The target is a lysozyme inhibitor from Enterobacteriaceae.

Target sequence: MKIFKVVLAILALFATGMKASYAYDLPKDVTLRCTDNETVFIHFGTDEPEGAVKDTVYLKLPDTETVNIPLRAARFVDNNKALRMDFVKIFDDHRAVVRKLLLEDGSYYKADNKTNKLMDCSVKNATY

Starting minibinder sequence: MSEEKLAELKARVKEHQEKNAPLLNSLPAGPKVKLSEETEEALKAYHKKYDEDYEEYKEIKKQ

Folding the sequences together gives this model.
């Protein structure tokens, strides 16, 4: 019987006492091109995406926005094989820029802005 | 420097995210997502915690 299949207890143990295995594989910076032709830059830096304290992990949309879109949620899913990331920036006009990404097995996926279904993104550049 | 204090702060940030997961999950991806008054207030409160945590982070880094 595998102890880590107890979802809540395993997630709590991973959150409190386990180094994220993805910390060694994450780039400091990555540039993505997604199938909707959107270019996405992500700055991970040296900080873990889970529990990023401030705007130290952020996303940029160089073709459409001039501001950093900070990471506001990060969660390992699928038995820690995938990392979900929500980037959200609120503006004064009652709108937000929202991007949702998934990193699984070294591949990046982005939610489509209209359908919210995941699409493939290719890595155009990564700095380690 | 207290790596334990930094780890505790990051754990509280993770807990804050988990408590607010329904709010974040309900928010669609998009370039100009219109927010209801209720959703905007909830998101602003959620984001304010990050400002507070940043002030604590700076204090930890000074020690």
């Amino acid at each position: 019987m595998k102890i880590f299949k107890v979802v809540l207890a395993i997630l709590a143990l991973f959150a409190t006492g386990m180094k994220a295995s993805y910390a060694y594989d994450l780039p400091k910076d990555v540039t993505l091109r997604c199938t909707d032709n959107e270019t996405v830059f992500i700055h991970f830096g040296t900080d873990e995406p889970e529990g990023a304290v401030k705007d130290t992990v952020y996303l940029k949309l160089p073709d459409t926005e001039t501001v950093n879109i900070p990471l506001r949620a990060a969660r390992f899913v699928d038995n820690n094989k995938a990392l979900r990331m929500d980037f959200v920036k609120i503006f004064d006009d009652h709108r937000a820029v929202v991007r949702k990404l998934l990193l699984e097995d070294g591949s990046y996926y982005k939610a489509d802005n209209k359908t919210n279904k995941l699409m493939d993104c290719s890595v155009k550049n990564a700095t380690y | 420097m207290s790596e334990e204090k930094l780890a505790e702060l990051k754990a509280r940030v993770k807990e804050h995210q988990e408590k607010n997961a329904p709010l974040l999950n309900s928010l669609p991806a998009g370039p100009k997502v219109k927010l209801s008054e209720e959703t905007e207030e909830a998101l602003k409160a959620y984001h304010k915690k990050y400002d507070e945590d940043y002030e604590e982070y700076k204090e930890i880094k000074k020690q």

All structures and binding effects described here are computed, and none has been measured.

## Round 1: Glu40Ile and Leu43Tyr

The starting design is the first reference. In its second helix, Glu40 hydrogen-bonds to target His94, and Leu43 rests against target Ile90. Introducing Glu40Ile and Leu43Tyr into the binder sharply lowers its predicted affinity. No reliable binding pose emerges. Isoleucine cannot make the hydrogen bond, and tyrosine may fit poorly beside Ile90.

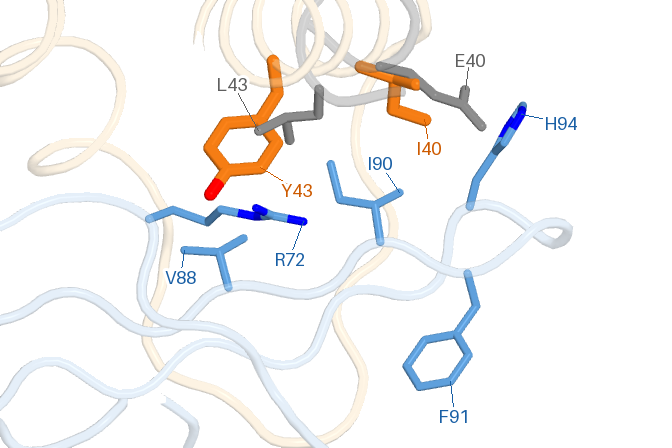
Glu40Ile and Leu43Tyr near target Ile90 and His94, with old side chains gray, new ones orange and target residues blue. Throughout, dashed lines are the polar contacts of just the one model drawn; the text counts only contacts that most of the models share.

## Round 2: Asn25Tyr and Leu43Val

Binder Asn25, in the first helix, grazes target Arg84 and Lys100, while Leu43 contacts target Ile90. Predicted binding strength for the Asn25Tyr/Leu43Val variant is far lower than for the reference. Its placement is uncertain, but valine may be too short to replace leucine.

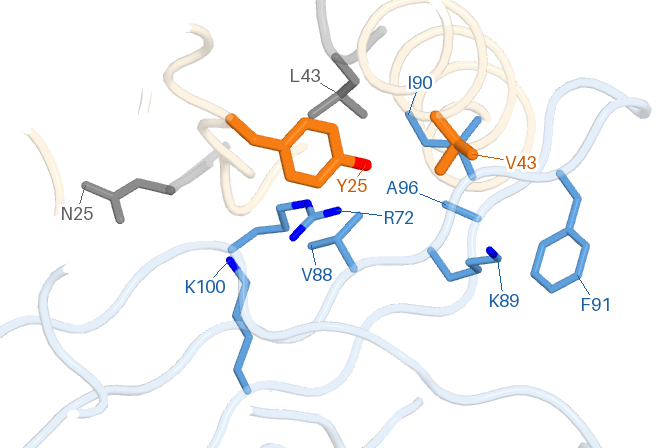
Asn25Tyr and Leu43Val, overlaid on the reference pose, near target Ile90 and Lys100.

## Round 3: Leu24Met, Asn25Leu and Leu43Ile

The binder's Leu24 backbone hydrogen-bonds to target Lys100, and Asn25 and Leu43 sit as before. Against the target, the Leu24Met/Asn25Leu/Leu43Ile variant is predicted to perform much worse than the reference. No convincing complex forms. Leucine's exact shape may matter at 43, although the other changes could be responsible.

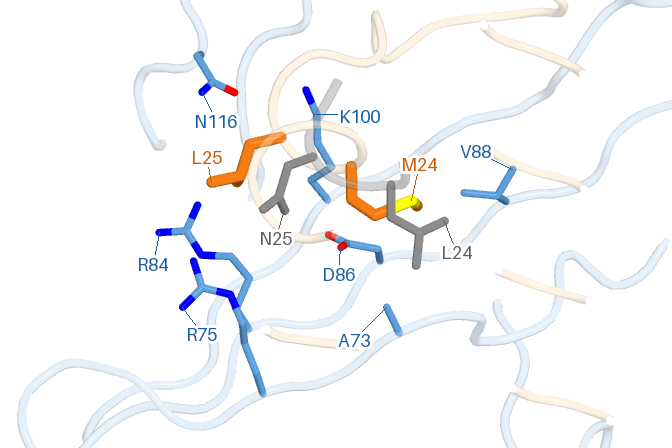
Leu24Met and Asn25Leu near target Arg84 and Lys100.

## Round 4: Lys44Ile and Tyr46Val

Binder Lys44 leans on target Ile90, and Tyr46 hydrogen-bonds to the backbone of target Arg72. In silico, Lys44Ile with Tyr46Val should lower affinity greatly. Both new side chains hardly reach their partners, probably because they are shorter. The binder shifts, gaining a hydrogen bond to target Lys100 but losing one to Asn116.

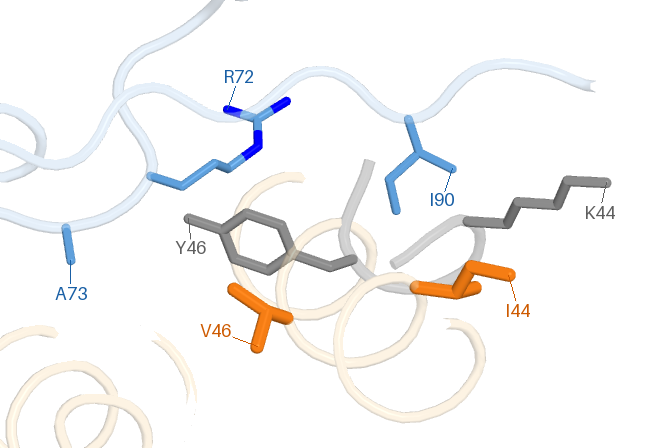
Lys44Ile and Tyr46Val near target Arg72 and Ile90.

## Round 5: Leu27Met and Leu43Ile

Leu27, in the binder's loop, lies against target Val88 and Val98, and Leu43 against target Ile90. The Leu27Met and Leu43Ile substitutions severely reduce predicted affinity. The pose is unresolved. Both changes preserve hydrophobicity, suggesting that this patch also selects for shape.

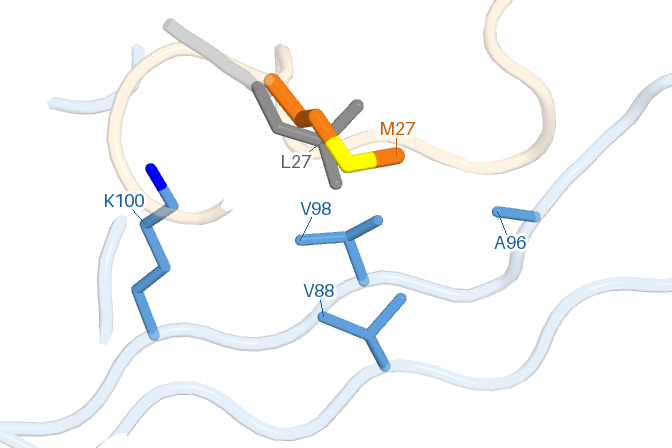
Leu27Met, overlaid on the reference pose, near target Val88 and Val98.

## Round 6: Ala29Lys and His47Val

The backbone of binder Ala29 hydrogen-bonds to target Asn116, and His47 contacts target Arg72, Val88 and Ile90. Should the binder carry Ala29Lys and His47Val, its affinity is expected to fall steeply. It cannot be placed reliably. Lysine may crowd the loop, or valine may be a poor partner for Arg72.

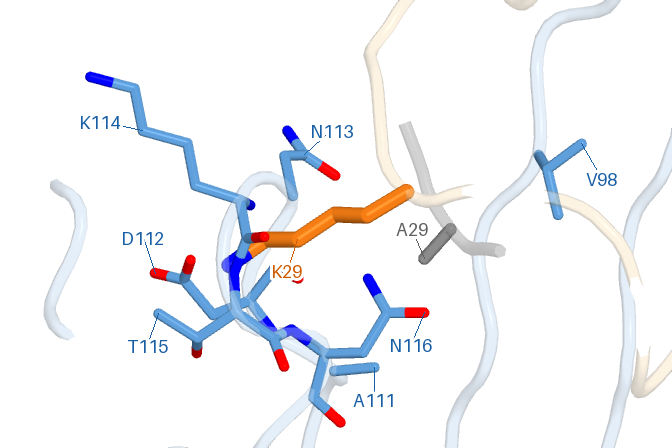
Ala29Lys, overlaid on the reference pose, near target Asn113 and Asn116.

## Round 7: Leu24Phe and Tyr50Met

Binder Leu24 holds target Lys100 through its backbone, and Tyr50 rests on target Arg72. Introducing Leu24Phe and Tyr50Met raises predicted affinity, and this variant becomes the reference.

Phe24 keeps the backbone bond and reaches target Arg72, Ala73, Asp86 and Val88, while Met50 still contacts Arg72. The ring plausibly covers surface that leucine leaves open. The pose also shifts, giving up some packing but adding polar links, including a salt bridge from binder Asp51 to target Lys54.

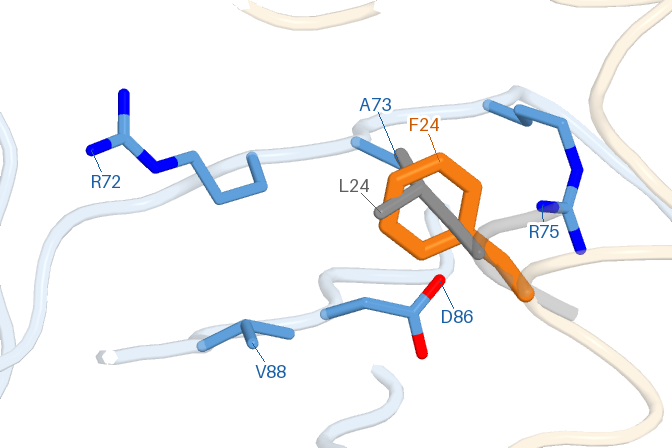
Leu24Phe near target Arg72, Ala73, Asp86 and Val88.

## Round 8: Gln17Ile and Glu40Tyr

Binder Gln17 now only brushes target Ala74 and Arg75, while Glu40 contacts target Ile90 and hydrogen-bonds to His94. Predicted binding strength for the Gln17Ile/Glu40Tyr variant seems level with the reference, which is retained. Ile17 settles against target Ala73 and Arg75, and Tyr40 against His94. The added packing may offset lost hydrogen bonds.

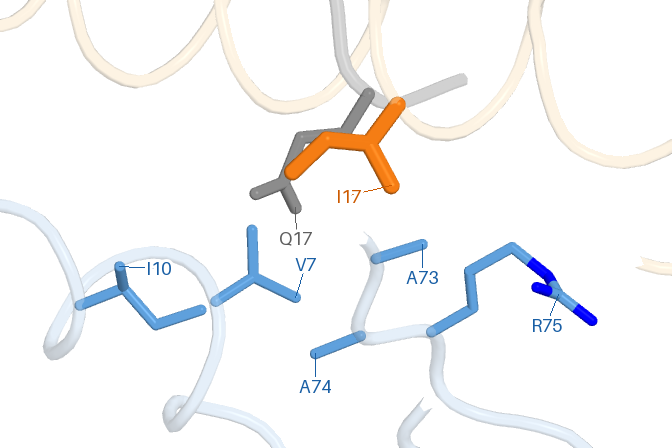
Gln17Ile near target Ala73, Ala74 and Arg75.

## Round 9: Lys10Ala and Met50Lys

Binder Lys10 touches target Ala12, and Met50 touches target Arg72. The Lys10Ala/Met50Lys variant is predicted to perform far worse than the reference. No dependable pose remains to explain why. Lysine brings a positive charge near Arg72, but the pair cannot establish that as the cause.

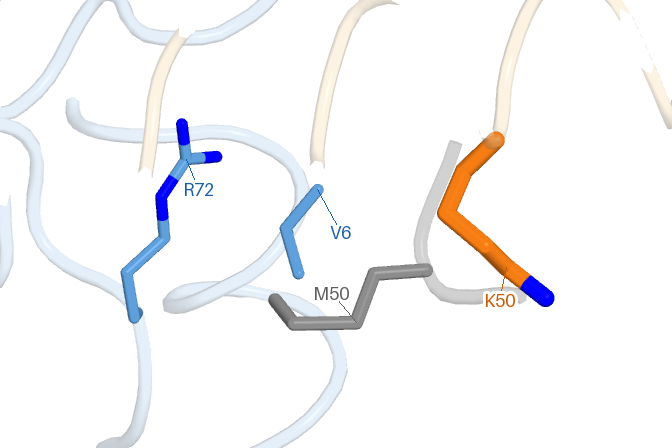
Met50Lys, overlaid on the reference pose, near target Val6 and Arg72.

## Round 10: Phe24Val, Leu35Ala and Lys58Phe

Binder Phe24 covers the patch around target Ala73 and Val88, Leu35 nestles among target Ile90, His94, Arg95 and Ala96, and Lys58 skims target Gly51. In silico, Phe24Val, Leu35Ala and Lys58Phe together should lower affinity drastically. The binder finds no clear position, probably because two well-packed side chains shrink at once.

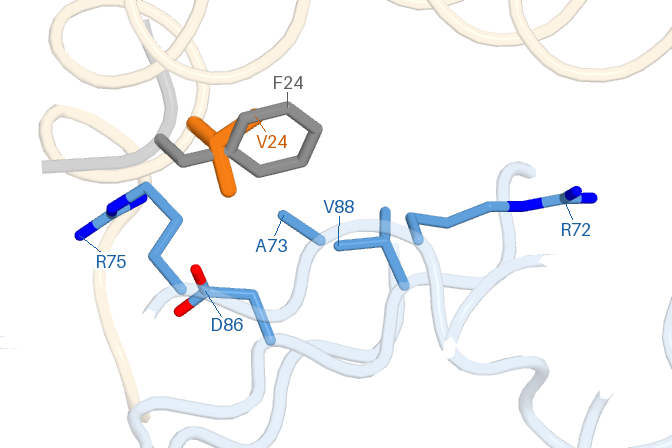
Phe24Val, overlaid on the reference pose, near target Arg72, Ala73 and Val88.

## Round 11: Lys10Ala and Gln17Ser

Binder Lys10 contacts target Ala12, and Gln17 lightly touches target Ala74 and Arg75. The Lys10Ala and Gln17Ser substitutions reduce predicted affinity. Ala10 has no lasting contact, Ser17 remains marginal, and binder Tyr54 loses its hydrogen bond to the target Gly51 backbone. These small losses may add up.

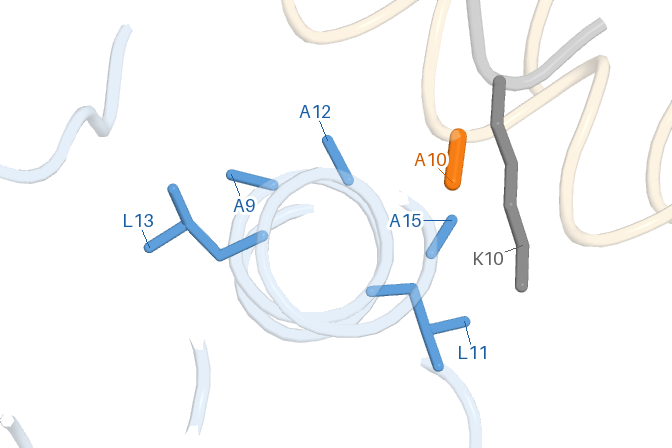
Lys10Ala near target Leu11, Ala12 and Ala15.

## Round 12: Asn25Asp, Glu40Tyr and His47Asn

Three binder residues make hydrogen bonds to the target here: Asn25 to Arg75 and Arg84, Glu40 to His94, and His47 to Arg72. Should the binder carry Asn25Asp, Glu40Tyr and His47Asn, its affinity is expected to rise. This variant becomes the reference.

Asp25 forms salt bridges with target Arg75 and Arg84, Tyr40 lies against His94, and Asn47 preserves the bond to Arg72. A negative charge beside two arginines is a likely source of the gain, though no variant isolates it.

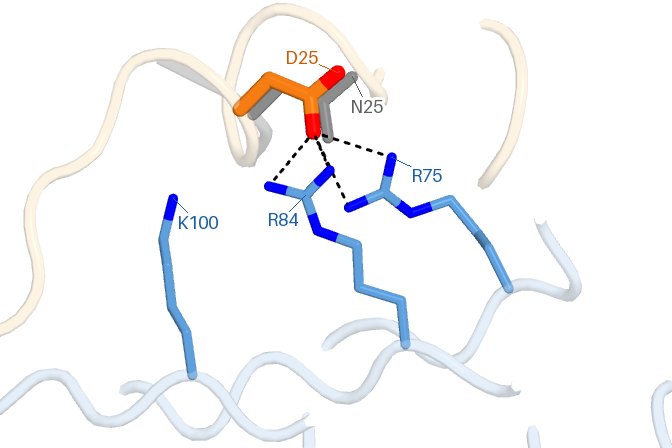
Asn25Asp near target Arg75, Arg84 and Lys100.

## Round 13: Phe24Gln and Val33Thr

Binder Phe24 spans four target residues, and Val33 sits against target Ala96 and Val98. Introducing Phe24Gln and Val33Thr lowers predicted affinity. Both backbone hydrogen bonds survive, but Gln24 packs only against target Ala73, and Thr33 loses its packing. Binder Asp25 also comes near the like-charged target Asp86. Polar side chains appear ill suited to these largely nonpolar spots.

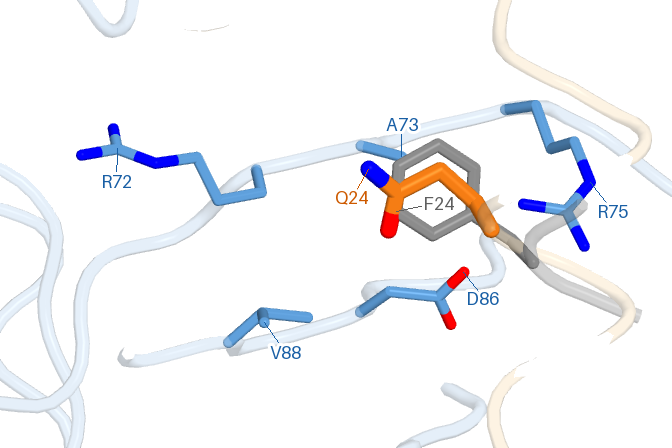
Phe24Gln near target Ala73, Asp86 and Val88.

## Round 14: Lys10Ala and Gln17Ser

In the current reference, Lys10 grazes target Leu11 and Ala15, and Gln17 hydrogen-bonds to the target Ala74 backbone. Predicted binding strength for the Lys10Ala/Gln17Ser variant seems level with the reference, which stays. Both new residues make only faint contact. The pair may cost less than in round 11 because this reference already lacks the binder Tyr54 bond lost there.

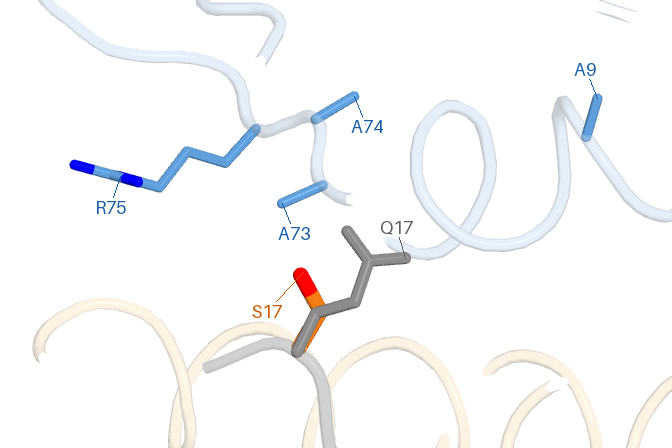
Gln17Ser near target Ala73, Ala74 and Arg75.

## Round 15: Met50Lys and Lys61Glu

Binder Met50 now contacts target Lys5, and Lys61 brushes target Pro49 and Glu50. The Met50Lys/Lys61Glu variant is predicted to perform better than the reference and replaces it.

Lys50 lies along target Arg72 despite their like charges, and Glu61 makes no steady contact. Elsewhere, binder Lys14 gains a salt bridge to target Glu50, and Tyr57 packs against target Val53. These indirect gains may explain the result. Given round 9, the effect of Lys50 seems to depend on the surrounding sequence.

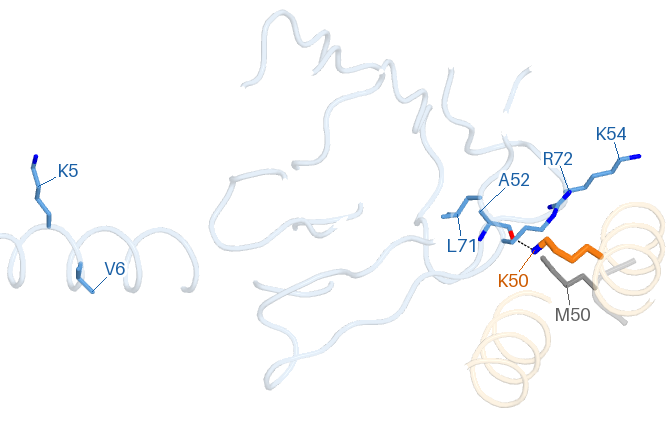
Met50Lys near target Lys5 and Arg72.

## Round 16: Lys34Phe and Glu37Asp

Binder Lys34 skims target His94 and Arg95, and Glu37 skims His94. In silico, Lys34Phe with Glu37Asp should not appreciably alter affinity, so the reference stands. Phe34 rests on target Arg95 and Asp37 hydrogen-bonds to His94. The contacts do not explain the lack of gain.

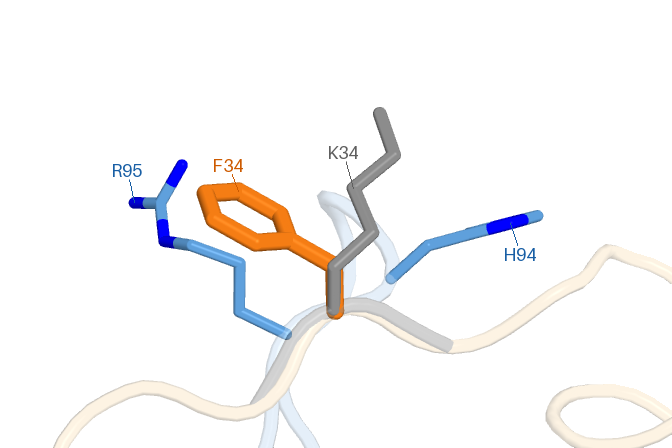
Lys34Phe near target His94 and Arg95.

## Round 17: Pro31Leu and Asn47Val

Pro31, in the binder's loop, contacts target Asn113, and Asn47 hydrogen-bonds to target Arg72. The Pro31Leu and Asn47Val substitutions reduce predicted affinity. Leu31 makes only glancing contacts, Val47 touches Arg72 without the hydrogen bond, and binder Leu35 slips off target Ile90. Losing proline's rigidity, the polar bond, or both may be responsible.

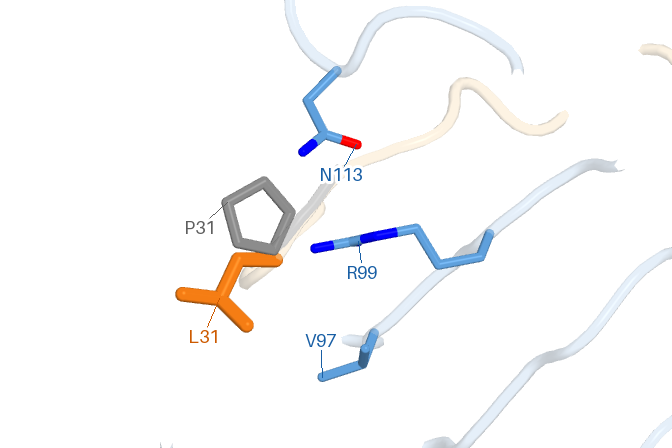
Pro31Leu near target Val97, Arg99 and Asn113.

## The final design and what the target favors

The best design comes from round 15. It carries Leu24Phe, Asn25Asp, Glu40Tyr, His47Asn, Tyr50Lys and Lys61Glu, and is predicted to bind far better than the start, with a confidently modelled interface.

Final sequence: MSEEKLAELKARVKEHQEKNAPLFDSLPAGPKVKLSEETYEALKAYNKKKDEDYEEYKEIEKQ

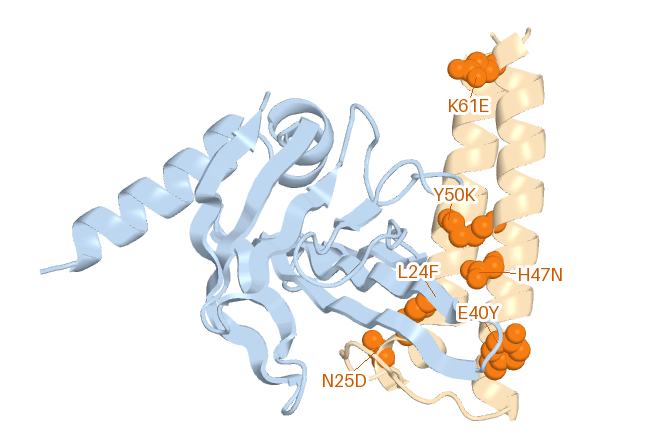
The final complex, with the target pale blue, the binder pale orange and side chains that differ from the start shown as orange spheres.

The predictions favor a binder whose loop pairs its backbone with target His94, Ala96 and Val98, while hydrophobic side chains cover target Val88, Ile90, Ala96 and Val98. Binder Phe24, Leu27, Val33, Leu35 and Leu43 provide that cover, and Pro31 may steady the loop. Around it, the target's arginines appear to suit polar partners: an acid at binder position 25 for Arg75 and Arg84, and hydrogen-bonding residues at 46 and 47 for Arg72. Binder positions 17, 34, 37 and 40 tolerate some variation.

The predictions disfavor smaller or polar residues in the hydrophobic patch, valine at 46 or 47, and every tested replacement of Leu43. Because the changes always come in groups, these preferences for single positions remain inferences.